A minibinder for the Salinisphaera UPF0125 protein SSPSH_002329

The starting design was a 65-residue helical minibinder that laid its first helix across strands and loops of the target, the Salinisphaera UPF0125 protein SSPSH_002329. Nothing here was measured: every structure and outcome was computed.

Target sequence: MSESIDIEVVLALPDECLRRHIRLNTPASAAVALQASGLDRAYRERVGEDTPPLGVYGRKIKPDYLLKSGDRLEIYRPLTADPRQRRRARADARRRGETADSDGSSSG

Starting binder: SLEERIYRYWIAFQEYQIMKSAGELTPRDLKIFAGIIEFLIENLPDERDELLEIVRKALEDIENQ

Backbone model:
Amino acid sequence: MSESIDIEVVLALPDECLRRHIRLNTPASAAVALQASGLDRAYRERVGEDTPPLGVYGRKIKPDYLLKSGDRLEIYRPLTADPRQRRRARADARRRGETADSDGSSSG
Amino acid sequence: SLEERIYRYWIAFQEYQIMKSAGELTPRDLKIFAGIIEFLIENLPDERDELLEIVRKALEDIENQ
């Protein structure tokens, strides 16, 4: 009888690692664990993205991956694919100049 | 490709951050972690400040031991 499992969920941030210990009924997906931990909210606030890359023991997994007791669900920040994309995310949070991305990388 | 390598190192970096926060890194693992950070600093100029801050904190831990 394995109706519940213990999961640790960890979000790696530049200045800290946020960690939550939770218990879930099986079957328990990574997506469910992420929501139950509340670290999806922290991820959105600190990273500005909705869908974090997820892993278990350094191995990337899908949100529907079924966790086992003792698993550590690891929430990774995505690499900003391009600097303009990072500035867009901040500009959207405050205001956006049209020159931010249209000038590209070269101003002289 | 370099972009795929950068992404893999970025994921590995965060895995090691998590392991460090849990006290799971051996001295050998810390050397690997430092190498990952070094690679990322050279290849991700926009993430440099974040990576250097993590190095700075790691050096503080050593000094305060």

Along that helix, Tyr7, Trp10, Ile11 and Gln14 met the target's Tyr76 to Leu79 stretch, Glu15 lay against target Gly58, and Ile18 rested on the strands. Gln17 and Ser21 hydrogen-bonded to target Leu13 and Arg19, while the third helix reached target Pro14. Each variant was made from, and compared with, the best design so far, called the template.

Per the model, Arg5Leu/Glu47Ala probably left recognition of the target intact. Position 5, in the first helix, made no lasting contact with either side chain, and the loop residue Glu47 had only grazed target Thr80 and Arg86. The starting design remained the template.

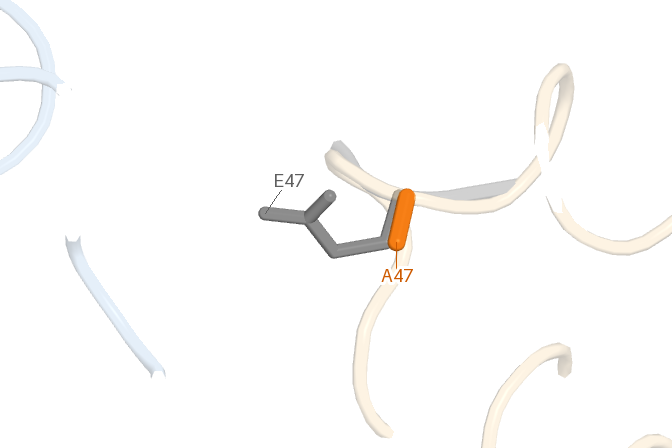
Glu47Ala, with the old side chain gray and the new one orange; target residues, blue in other close-ups, are too distant to appear. Only one of the repeated predictions is pictured each time, with dashes for its possible hydrogen bonds; the description keeps to bonds found in a majority of the models.

The predicted affinity class for Trp10Phe/Ser21Glu was severely compromised, and no reliable pose emerged. Phenylalanine lacks the ring NH with which Trp10 could bond to the target's Arg77 backbone, and glutamate is much longer than the serine that fitted beside target Cys17 and Arg19. Either swap could have been responsible.

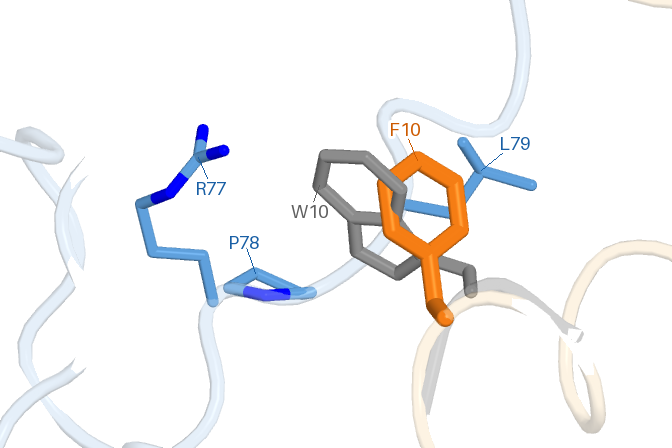
Trp10Phe, overlaid on the template's pose beside target Arg77, Pro78 and Leu79.

Under Arg48Tyr, interaction with the target was predicted to be strongly favoured. The loop arginine had no stable partner, whereas tyrosine lay against target Leu79, Thr80 and Ala81, probably giving that loop a broad, less polar surface to rest on. The pose shifted: Trp10 gained a hydrogen bond to the target's Pro78 backbone and Glu47 met target Ala81, though some packing elsewhere was lost. This became the template.

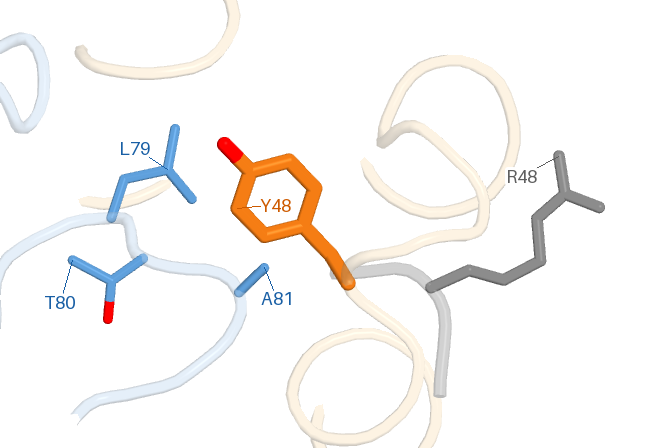
Arg48Tyr with target Leu79, Thr80 and Ala81.

According to the model, Glu15Arg/Asp49Glu probably enhanced recognition. Glu15 had paired with target Arg72 but also sat near the negative target Glu74. Arginine reversed this, forming a salt bridge with Glu74 and touching target Tyr76, at the price of a like charge near Arg72. Glu49 only skimmed target Gln85, so Arg15 seemed the likelier contributor, though it was not tested alone. Both swaps were carried forward.

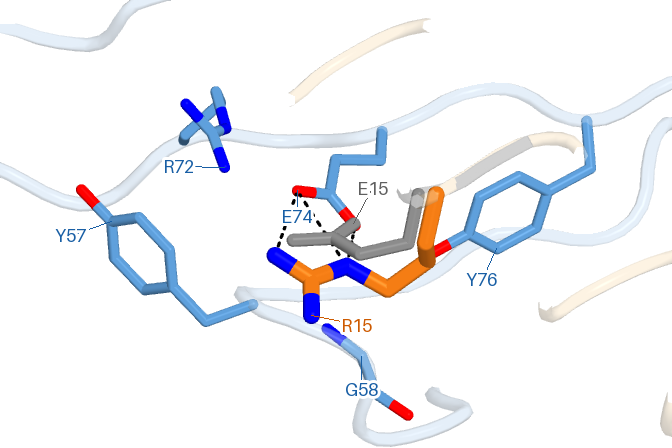
Glu15Arg among target Tyr57, Gly58, Arg72, Glu74 and Tyr76.

Computed affinity for Gln14Ala was badly compromised. Alanine still touched target Tyr76 but lost the glutamine's packing and backbone hydrogen bond at target Arg77, and Trp10 lost its bond to target Pro78. The site appeared to need a polar side chain that could reach the target's main chain.

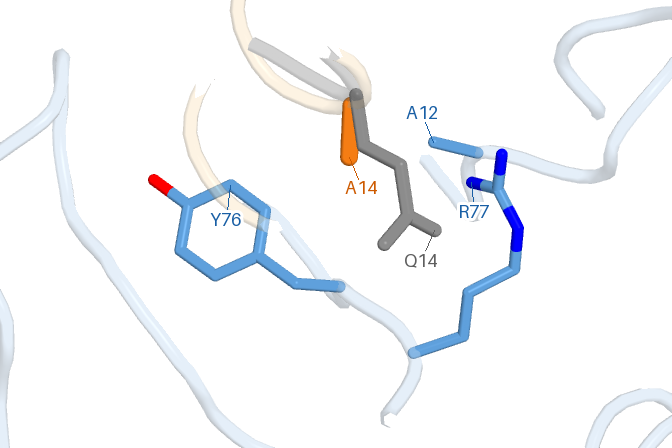
Gln14Ala with target Ala12, Tyr76 and Arg77.

With Asp46Ser, the modelled interaction was essentially unaffected. This loop aspartate had only brushed target Gln85, and serine found no regular partner. The template stayed as it was.

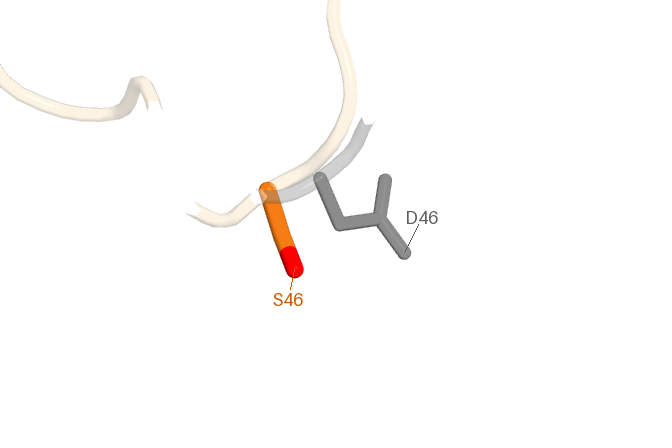
Asp46Ser, with no target residue near enough to draw.

Per the model, Gln14Glu/Arg15Tyr probably impaired recognition severely, and the binder could not be placed with confidence. Glutamate lacks the amide NH2 that can donate a bond to the target's Arg77 backbone, and tyrosine cannot form the salt bridge with target Glu74. The two effects could not be separated.

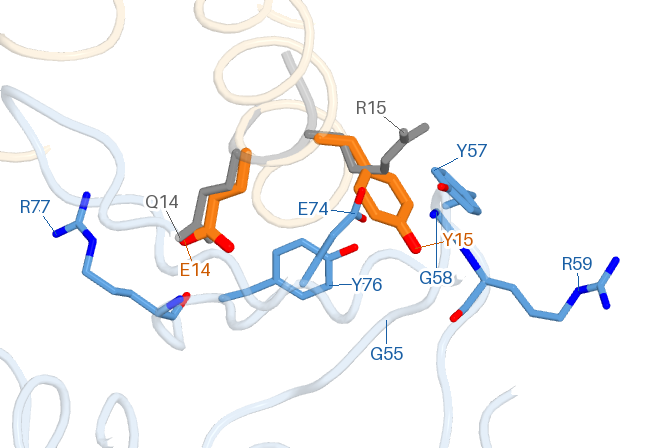
Gln14Glu/Arg15Tyr, overlaid on the template's pose near target Tyr57, Gly58, Glu74, Tyr76 and Arg77.

Predicted affinity for Ile18Phe/Leu44Met fell sharply. Phenylalanine stayed on the strands and reached target Leu11 and Tyr76, but the contacts with target Arg72 and Arg19 disappeared. In the loop, methionine kept little of the leucine's contact with target Leu79, and Trp10 lost its bond to target Pro78. A poorer fit at either site may have unsettled the interface.

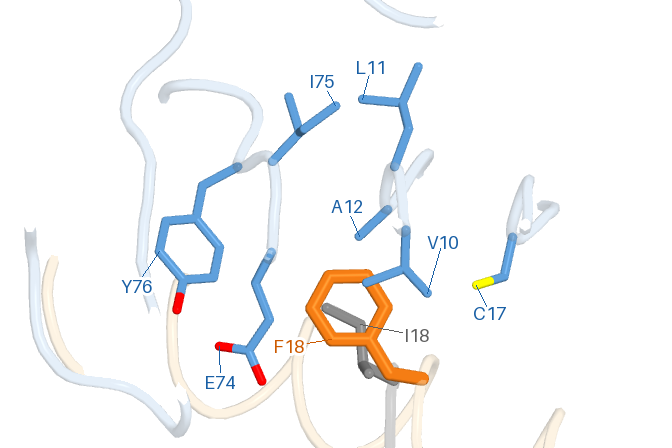
Ile18Phe with target Val10, Leu11, Ala12, Glu74 and Tyr76.

Under Gln17Lys/Ala22Ser, interaction was predicted to be strongly disfavoured. Lysine kept the hydrogen bond to the target's Leu13 backbone and added one to that of Pro14, while position 22 stayed at the fringe of target Arg19 and Arg72. These contacts did not explain the loss.

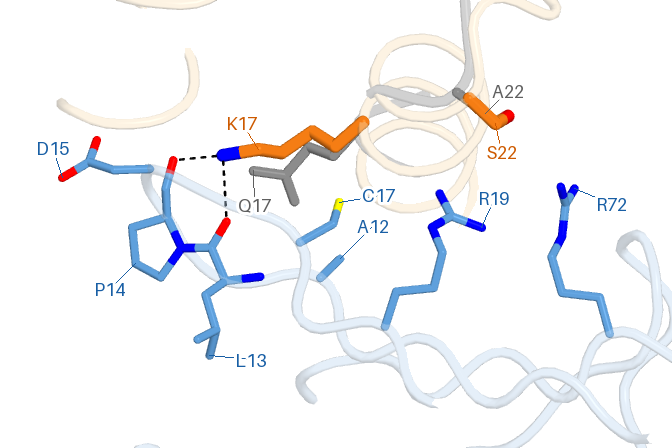
Gln17Lys/Ala22Ser with target Leu13, Pro14, Arg19 and Arg72.

In the model, Gln17Leu/Glu47Ala probably left recognition much weaker. Leucine touched target Ala12 but could not bond to the target's Leu13 backbone. Ala47 exchanged contact with target Ala81 for a main-chain bond to target Asp82. Since Glu47Ala had been tolerated before, albeit in another pose, suspicion fell mainly on position 17.

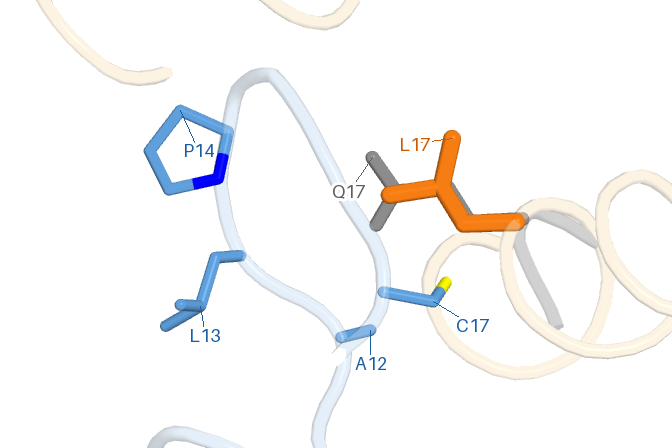
Gln17Leu with target Ala12, Leu13, Pro14 and Cys17.

The computed affinity class for Arg15Ile/Ile18Glu was heavily compromised, with no dependable pose. The swaps removed the partner of target Glu74 and put an acid where Ile18 had covered target Val10 and Ala12. Burying a negative charge there, next to Glu74, was plausibly costly.

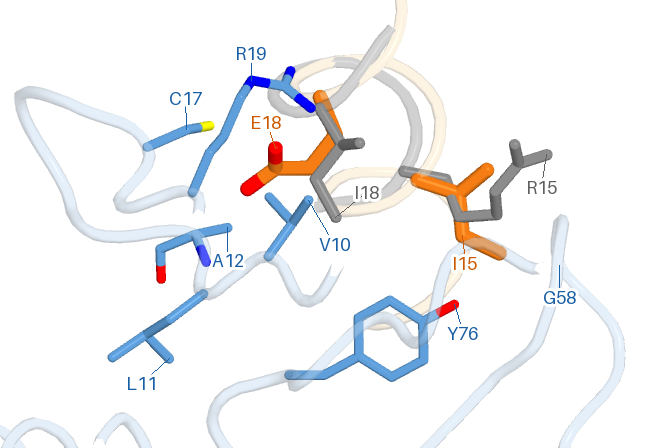
Arg15Ile/Ile18Glu, overlaid on the template's pose near target Val10, Ala12, Arg19, Gly58 and Tyr76.

With Glu49Phe, interaction was expected to be about the same. The glutamate, early in the third helix, had scarcely reached target Gln85, and the aromatic ring found nothing to settle against. The swap was not kept.

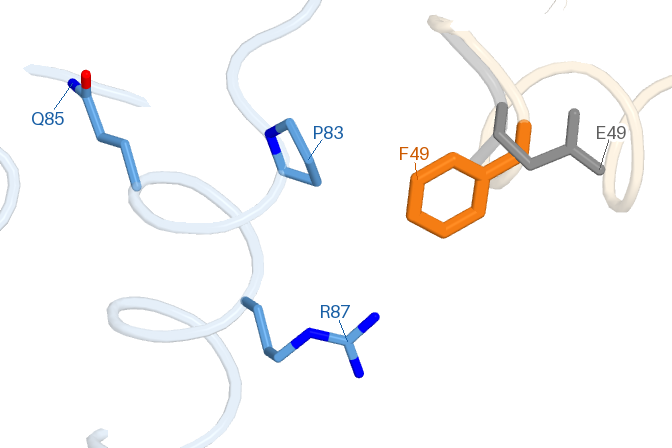
Glu49Phe with target Pro83, Gln85 and Arg87.

Per the model, Gln14Asp/Ser21Trp probably impaired recognition greatly, leaving the binder's placement uncertain. Aspartate is shorter than glutamine and cannot donate a hydrogen bond to the target's Arg77 backbone, while tryptophan may have been too bulky for the space by target Cys17 and Arg19.

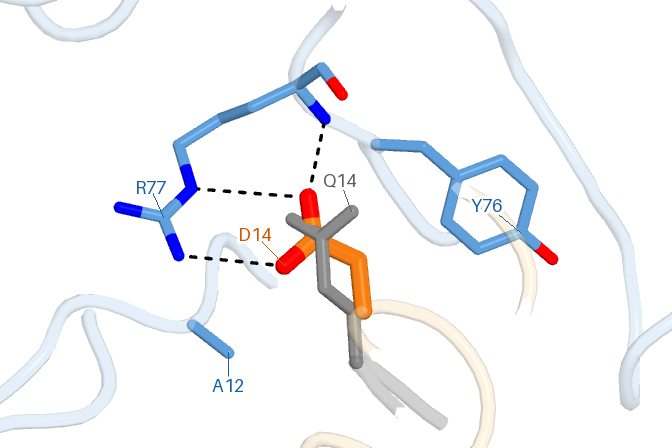
Gln14Asp with target Ala12, Tyr76 and Arg77.

The predicted affinity class for Leu51Pro/Glu53Arg was improved. In the third helix, proline settled against target Leu79, which leucine had only grazed, and arginine formed a salt bridge with target Asp15 where glutamate had no lasting contact. Gln17 also gained a bond to the target's Pro14 backbone. Either swap or both may have helped, and the pair entered the template.

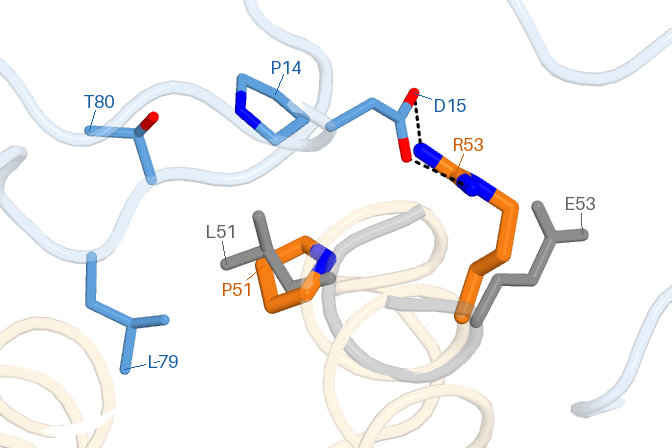
Leu51Pro/Glu53Arg with target Pro14, Asp15, Leu79 and Thr80.

Under Leu2His/Ile18Lys, the modelled interaction was heavily disfavoured, and no convincing pose was found. Leu2 had made no stable contact, so the likelier cause was the charged lysine at the nonpolar patch of target Val10 and Ala12.

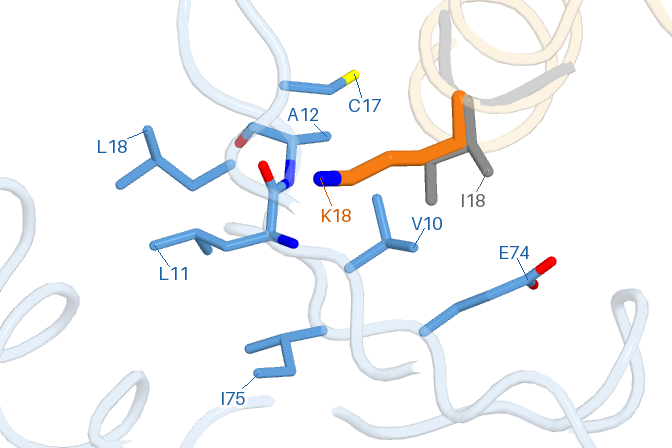
Ile18Lys, overlaid on the template's pose near target Val10, Ala12, Cys17 and Glu74.

According to the model, Tyr48Glu probably impaired recognition severely. Glutamate still touched target Leu79 and hydrogen-bonded to target Thr80, but no longer reached target Ala81, and Arg15 lost packing against target Tyr57 and Glu74. A polar bond was apparently no substitute for the ring's broad surface.

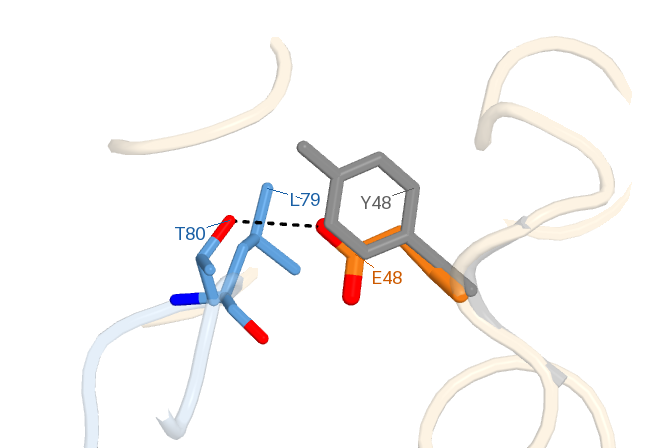
Tyr48Glu with target Leu79 and Thr80.

Computed affinity for Asp46Leu was compromised. Neither side chain held a contact with the target, although Arg15 lost its packing against target Glu74. The contacts gave no direct reason why leucine was penalized where serine had been tolerated.

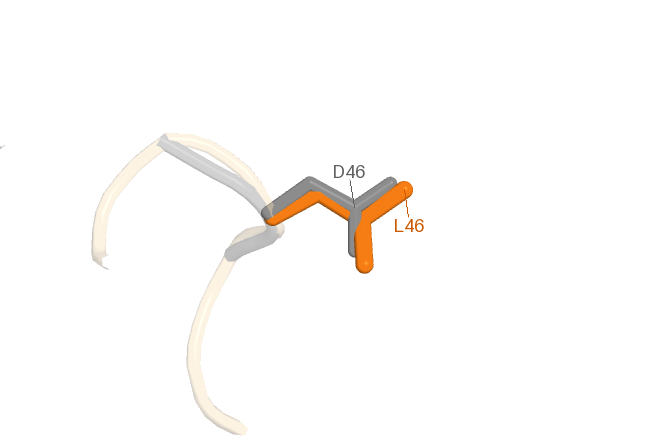
Asp46Leu, with no target residue within drawing range.

The best design carried Glu15Arg/Arg48Tyr/Asp49Glu/Leu51Pro/Glu53Arg. It was predicted to be far better than the start, and its interface was modelled with confidence.

Final binder: SLEERIYRYWIAFQRYQIMKSAGELTPRDLKIFAGIIEFLIENLPDEYEEPLRIVRKALEDIENQ

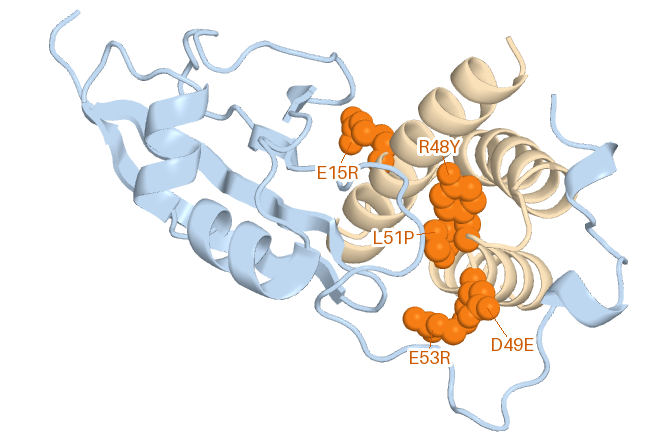
The final complex, with the target pale blue, the binder pale orange and the side chains changed from the start as orange spheres.

The predictions favoured a first helix that hydrogen-bonded to the target's backbone: Trp10 and Gln14 at target Arg77 and Pro78, and Gln17 at target Leu13 and Pro14. On the strands, they favoured a medium-sized aliphatic residue at binder position 18 over target Val10 and Ala12, a small polar one at 21, and arginine at 15 facing target Glu74. Beyond that helix, they favoured tyrosine at 48 along target Leu79 to Ala81, with Leu44 and Pro51 against Leu79 and Arg53 opposite target Asp15. Among these, the evidence was cleanest for Gln14 and Tyr48, which were changed alone; the rest came from paired swaps.

The predictions argued against charge or aromatic bulk at binder position 18, larger residues at 21, an acid at 48, and replacing Trp10, Gln14 or Gln17. Binder positions 5, 47 and 49 appeared more permissive, while 46 accepted serine but not leucine.